# Fitting a helical minibinder to ribosomal protein bS20

An arginine stood at the middle of the binding site, between an exposed hydrophobic stretch of helix and a cluster of other positively charged side chains. It belonged to the target, bS20, an RNA-binding protein of the bacterial small ribosomal subunit.

Target sequence: MPNNKSTEKRLRQDVKRNLRNRMKKSEIRTMTKSVLAAIEAGESDKAVQMAKEIQSKLDRAAKSGTMHKNTVGRRKAVLHRHLAKLSGTA

Starting sequence of the 94-residue minibinder: SPLDIDFSKPIPEEAALRFLQSTQKFANELEDYLDAGGLSKKEAEAIIKEIKRYLKVLKKLIKRVNPENAKIGKDLKKELESFLEEFEKLAAAQ

The two are predicted to dock like this:
């Protein structure tokens, strides 16, 4: 099979790219859970500050293609639901 | 099965790479499970067992492959360990 070495290199690069993308998604998921935890602990200023950082990471992930636009939208919605607990806005 | 690696012999690079790809695909499935949500305790426990099976093979493989593949394996190991913690919390919350 004359393409085995090029196939192996491409497979390795694919694994590394997918791993990097998932690590970014996992970081955002962990941070989002931490926002909810901060809200439940009564740490409102901390939760708002963390949420701003998550929004920035989500926007960058959409721009870079690391995360699909629809996934970014769903994760923003989760974040906003957490923040709604904090403000009590009606 | 990529989990059926024979550690009594030198591991062919192709076999190591197939296992790393299988692990990466499994990690994609784990990510999808967490995005979708709604897993039962029984489903989370089954996933935990499968993660542990991958980790067992991965820990041995890292010691037996070239430095480039070992680095990829170590990064995947950290990722699976993080997934393990998440699914363990999910199962415990039920």
């Amino acid at each position: 099979m004359p393409n085995n070495k090029s196939t192996e290199k491409r497979l390795r690069q694919d694994v590394k790219r997918n791993l990097r993308n998932r690590m970014k998604k996992s970081e955002i998921r962990t941070m989002t859970k931490s926002v909810l935890a901060a809200i439940e602990a009564g740490e409102s200023d901390k939760a708002v500050q963390m949420a701003k950082e998550i929004q920035s990471k989500l926007d960058r992930a959409a721009k870079s293609g690391t995360m699909h636009k629809n996934t970014v939208g769903r994760r923003k919605a989760v974040l906003h639901r957490h923040l709604a607990k904090l403000s009590g806005t009606a | 099965s990529p989990l059926d690696i024979d550690f009594s012999k030198p591991i062919p690079e192709e076999a190591a790479l197939r296992f790393l790809q299988s692990t990466q695909k499994f990690a994609n499935e784990l990510e999808d499970y967490l995005d979708a949500g709604g897993l039962s305790k029984k489903e989370a426990e089954a996933i935990i067992k499968e993660i542990k099976r991958y980790l067992k093979v991965l820990k041995k493989l890292i010691k037996r492959v070239n430095p480039e593949n070992a680095k990829i394996g170590k990064d995947l190991k950290k990722e699976l360990e993080s997934f393990l913690e998440e699914f363990e919390k999910l199962a415990a919350a039920q």

That arginine, target R22, faced helices 1 and 3 of the binder. Each candidate below carried one binder substitution and was compared with the baseline, the best design up to that point. All structures and outcomes were computed, not measured.

## Helix 1 and its neighbors on helix 3

The E31D mutant was predicted to bind about as well as the baseline, which remained the starting design. On helix 1, binder E31 had rested against target K25 and formed salt bridges with R29 and R75. The shorter aspartate kept these contacts and added a bridge to K25, while binder D35 gained one to target R29. The long, flexible basic side chains could apparently meet a carboxylate at either distance.

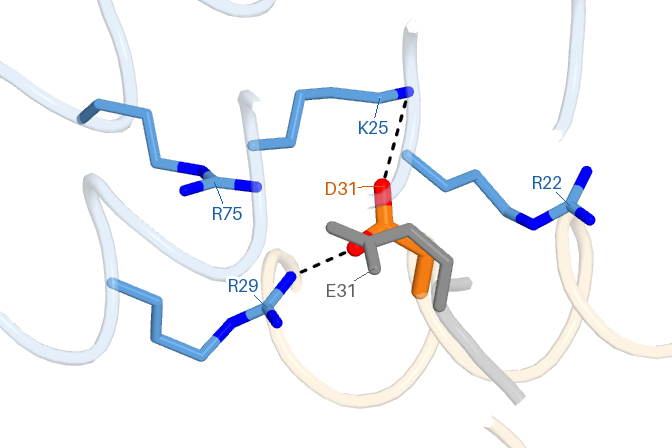
Binder E31D beside target R22, K25, R29 and R75, with the old side chain in gray, the new one in orange and target residues in blue. These views use one predicted model apiece and draw its polar contacts as dashes; the description keeps to bonds found in a majority of the models.

The L17D mutant looked like a large step backward in the predictions. Binder L17, earlier on helix 1, had lain against target E8 and R12, and with aspartate the complex could not be modelled reliably. An acid near R12 might sound attractive, but charged side chains also have hydrocarbon stems that a leucine can cover. Losing that nonpolar fit was a plausible cause.

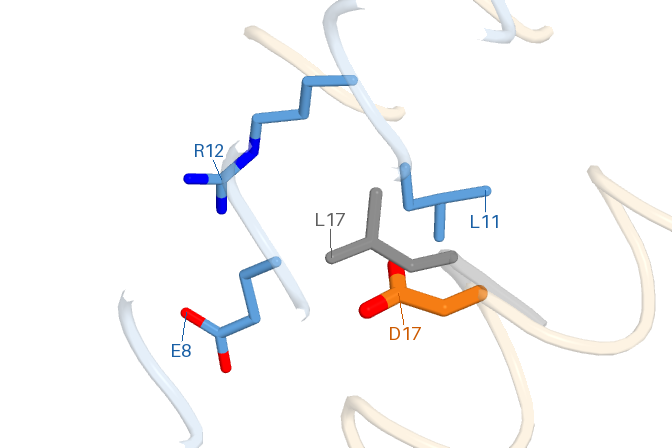
Binder L17D with target E8, L11 and R12.

The I72M variant brought no predicted gain or loss and was set aside. On helix 3, binder I72 had touched target R12 and K16, whereas methionine touched V15, K16 and L19. Binder E14, R18 and L20 picked up contacts, but Q21 left target L11 and binder Q24 lost its hydrogen bonds to target R22. These changes may have cancelled out.

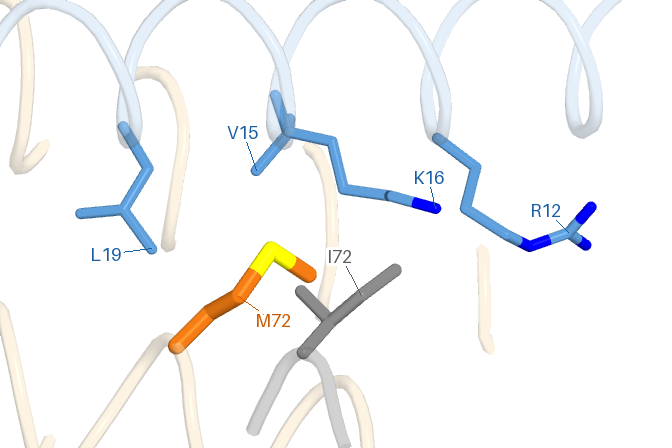
Binder I72M with target R12, V15, K16 and L19.

## The basic cluster around target R29

Predicted binding under E31Q was impaired. Glutamine is nearly the same size as glutamate but carries no charge, and it only grazed the target where binder E31 had bridged to R29 and R75. Read alongside E31D, this suggested that the position depended more on charge than on length.

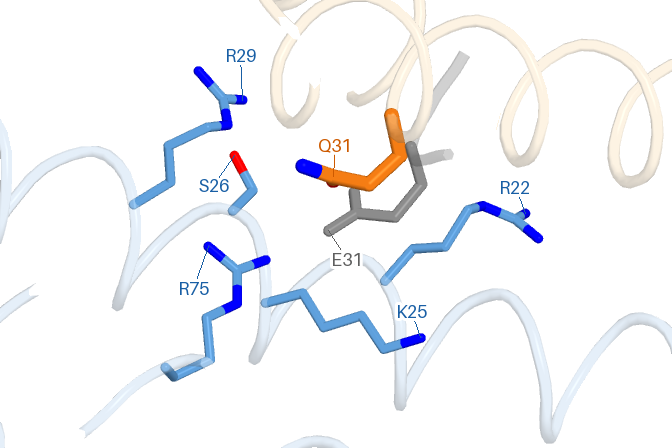
Binder E31Q with target R22, K25, S26, R29 and R75.

The E86Q mutant was expected to bind much as the baseline did, and was not adopted. Binder E86, late on helix 3, had formed salt bridges with target R29 and K33, while glutamine made little contact. The same chemical change thus had different costs at positions 31 and 86. An exposed salt bridge can be worth little because water already solvates its partners well, which may have applied here.

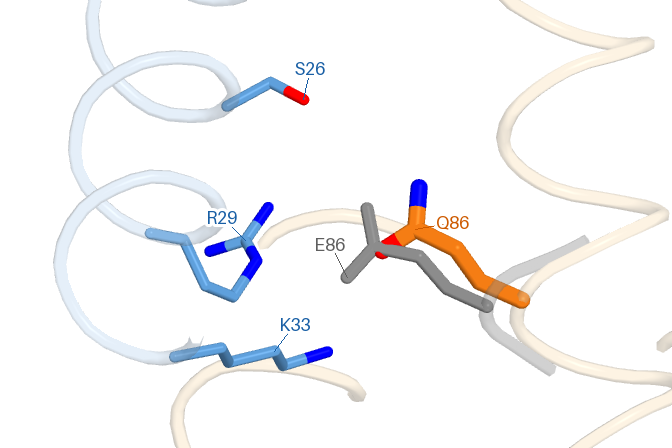
Binder E86Q with target S26, R29 and K33.

## The target helix from L11 to M23

Honestly, the modelled Q24N mutant looked like a wash. Binder Q24, on helix 1, had leaned on target V15 and N18 and hydrogen-bonded to R22. The shorter asparagine stayed against N18 and bonded to the backbone of V15 instead, while binder E14 gained contact with target E8. One polar arrangement seemed as serviceable as the other, and Q24 stayed.

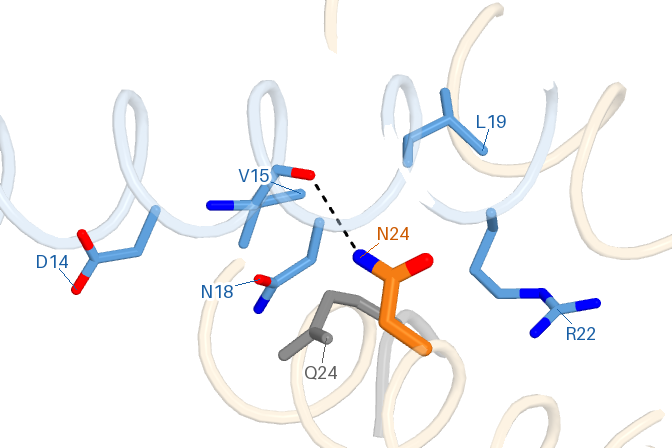
Binder Q24N with target D14, V15, N18, L19 and R22.

The E79M variant came out about even in predicted binding and was left behind. Binder E79, on helix 3, had lain along target R22 and formed a salt bridge with it. Methionine lost the bridge but touched R22 and M23, and binder E31 took up a bridge to R22, possibly compensating. Elsewhere, binder L20 and Q24 gained contacts with target V15, while some contacts with target E8, L11 and R22 disappeared.

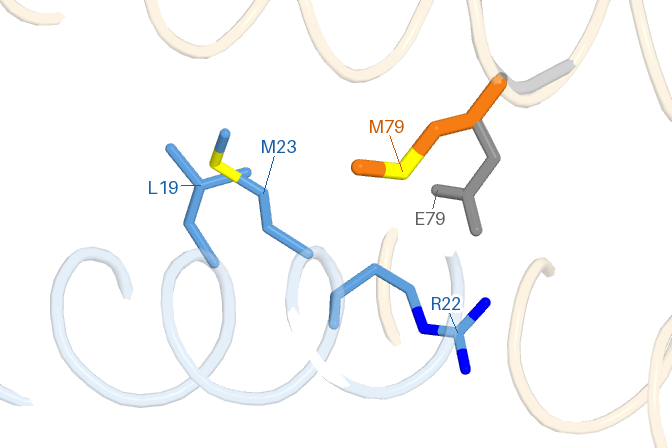
Binder E79M with target L19, R22 and M23, the old binder superimposed on the new pose.

Computed binding under Q21W was preserved, and the baseline stood. Binder Q21, on helix 1, had met target L11 and V15, and the broad tryptophan ring also reached D14 and N18. Meanwhile, binder Q24 traded its hydrogen bonds to target R22 for bonds to the backbone of V15 and L19. The wider coverage brought no clear benefit, perhaps because this rearrangement offset it.

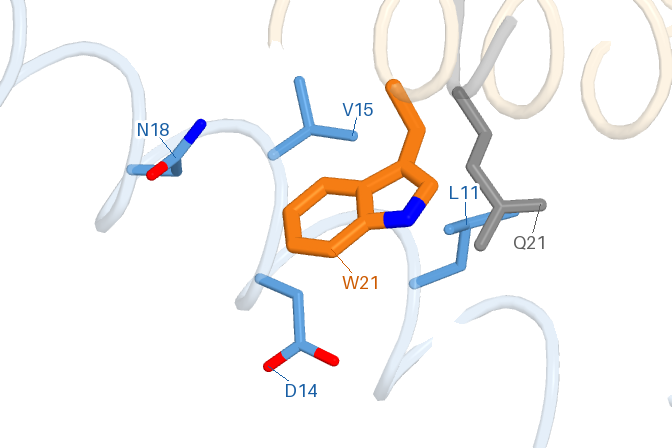
Binder Q21W with target L11, D14, V15 and N18.

The E79D mutant was predicted to bind far more avidly than the baseline, and took its place. Aspartate lay against target R22 and formed a salt bridge with it, just as glutamate had. Binder E14 and R18 gained contact with target E8 and L11, respectively, binder Q24 shifted its hydrogen bonding from target R22 to the backbone of V15, and binder E31 no longer rested on target K25. These contacts did not readily explain so large a gain. One possibility was that the shorter acid let the helices settle into a better fit while keeping the charge pair. All later candidates carried D79.

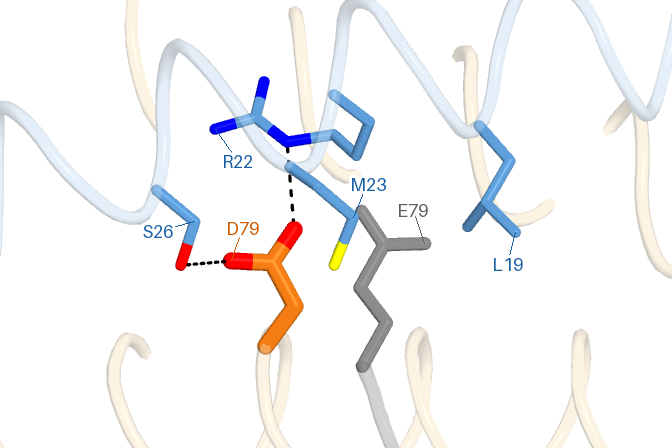
Binder E79D with target L19, R22, M23 and S26.

## The flanks on either side of target R22

The E31Q mutant, now built on the D79 baseline, looked like a step backward in predicted binding. Here binder E31 had bridged to target R22 and R75, whereas glutamine merely brushed R29 and R75. Binder L20 gained contact with target V15, and binder F83 lost contact with R22. Although the partners of E31 had shifted, its charge still appeared to matter.

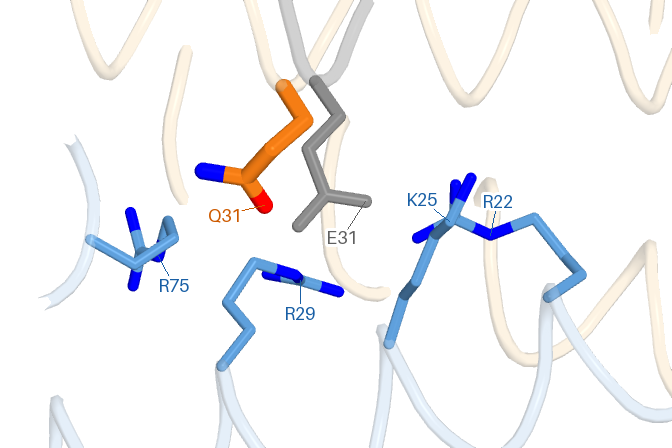
Binder E31Q with target R22, K25, R29 and R75.

The I72L variant was one to drop, with weaker predicted binding. In this baseline, binder I72 sat against target V15 and L19. Leucine kept those contacts and added K16, and binder D75 also reached L19. However, binder A27 lost contact with target R22, and binder N28 lost its hydrogen bond to target K25. Since methionine had been tolerated on the earlier baseline, the trouble may have been the particular way leucine branches, although the contacts did not settle this.

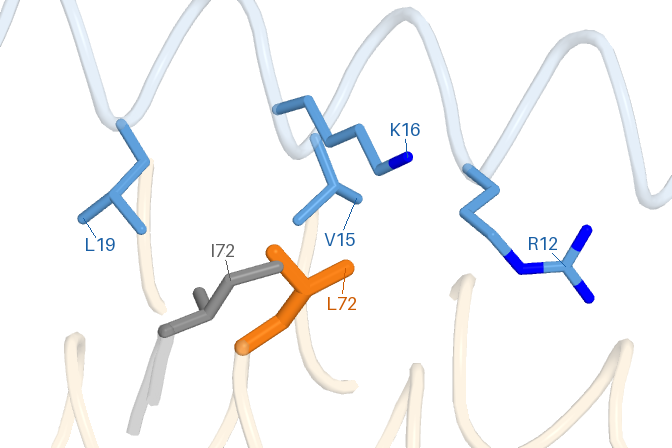
Binder I72L with target R12, V15, K16 and L19.

Modelled binding under L17W was severely impaired. Binder L17 had nestled against target L11 and R12 in this baseline, and tryptophan yielded no trustworthy arrangement of the complex. With a small acid and a bulky aromatic both faring badly, the position seemed to need a nonpolar side chain of moderate size.

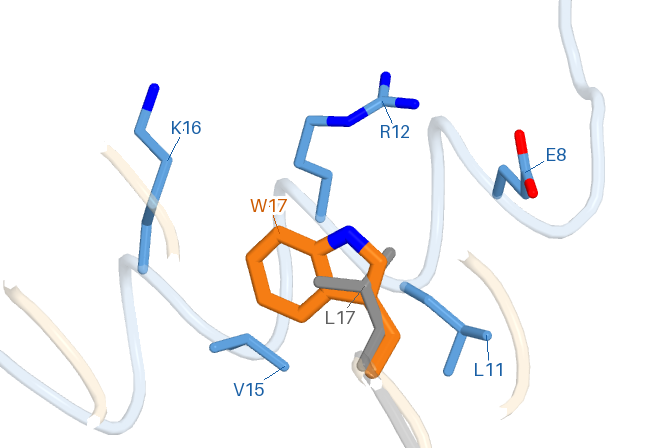
Binder L17W with target E8, L11, R12, V15 and K16, the variant superimposed on the earlier design's pose.

The D35G mutant was expected to bind far less avidly than the baseline. Binder D35, near the end of helix 1, had pressed against target R75 and formed a salt bridge with it, while glycine made almost no contact. Binder E31 and D32 found new contacts around target K25, but binder N28 lost its hydrogen bond there. At the far end, binder E13 lost its bridge to target R12 and binder E14 its contact with target E8. Removing the acid probably released an anchor, and glycine's flexibility may also have loosened the helix.

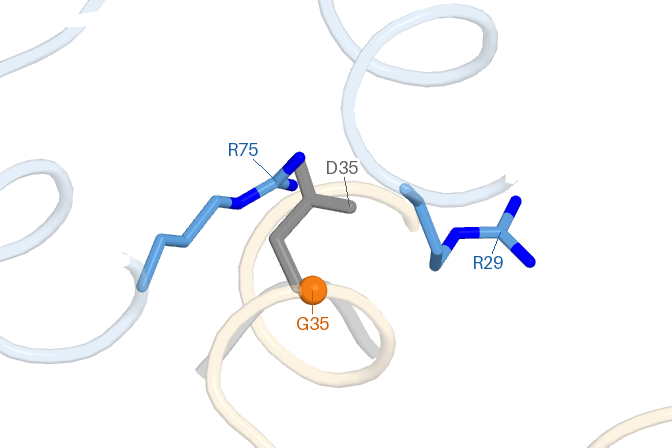
Binder D35G with target R29 and R75, the old binder superimposed on the new pose.

Honestly, the E31Y mutant looked like a major setback in the predictions. Tyrosine spread across target R22, K25, S26 and R29 but gave up the glutamate's salt bridges to R22 and R75. Binder N28 also lost its hydrogen bond to R22, binder D75 left target M23, and binder L76 moved from target L19 to R22. Extra surface evidently could not replace the charge, and the ring's bulk may have added to the cost.

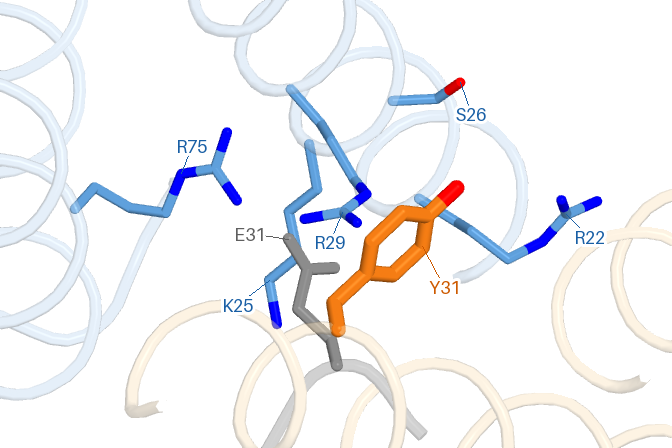
Binder E31Y with target R22, K25, S26, R29 and K25's surrounding helix face.

## The binding face of helix 3

The E86R variant was dropped, with much weaker predicted binding. Binder E86 had rested against target K33 and formed a salt bridge with it, whereas arginine placed a positive charge beside target R29. Binder Q24 gained a hydrogen bond to target N18, but binder E31 lost its bridge to target R22 and its close fit against R75, and binder D75 left target M23. Because neutral glutamine had been tolerated earlier, repulsion was a likelier cause than the missing acid alone.

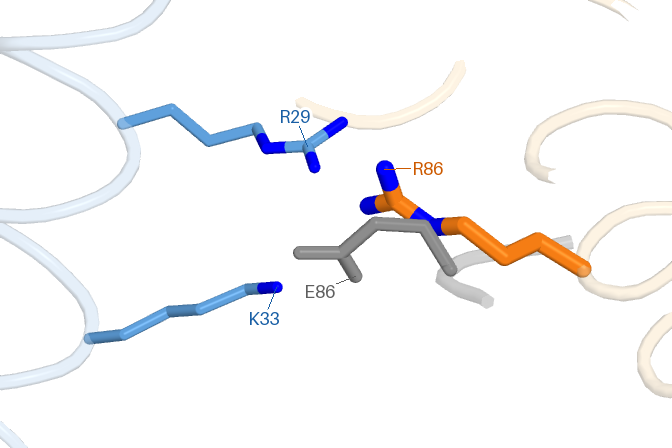
Binder E86R with target R29 and K33.

Predicted binding under D75F was improved, and the substitution was kept. Binder D75, on helix 3, had touched only target M23, while phenylalanine lay across L19, R22, M23 and S26. Binder L76 gave up its contact with L19, and binder E31 regained contact with target K25. Despite the target's overall positive charge, this patch offered leucine, methionine and an arginine stem, which probably suited a ring better than a carboxylate.

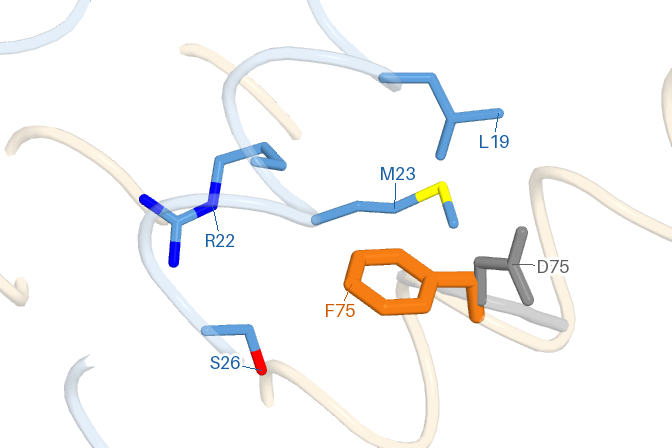
Binder D75F with target L19, R22, M23 and S26.

## The interface as a whole

The best design combined E79D and D75F. It was predicted to bind far better than the start, and its interface was modelled with confidence.

Final sequence: SPLDIDFSKPIPEEAALRFLQSTQKFANELEDYLDAGGLSKKEAEAIIKEIKRYLKVLKKLIKRVNPENAKIGKFLKKDLESFLEEFEKLAAAQ

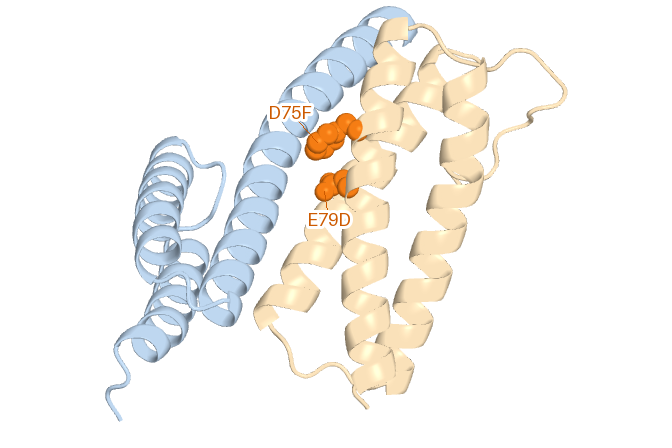
The whole final complex, with the target in pale blue, the binder in pale orange and the substituted side chains F75 and D79 as orange spheres.

The predictions favored acids placed against particular target arginines: a short aspartate at binder position 79 for R22, a carboxylate at 31 within reach of R75 and R22 or R29, and aspartate at 35 for R75. They also favored nonpolar side chains of suitable shape, with binder L17 against target L11 and R12, binder I72 against target V15 and L19, and an aromatic ring at binder position 75 over target L19 and M23. Binder positions 21 and 24 were more forgiving of the substitutions tried, and 86 accepted an acid or a neutral amide.

The predicted changes to avoid were removing the charge at binder position 31, glycine at 35, an acid or a bulky ring at 17, leucine at 72, and a positive charge at 86 facing the target's basic cluster.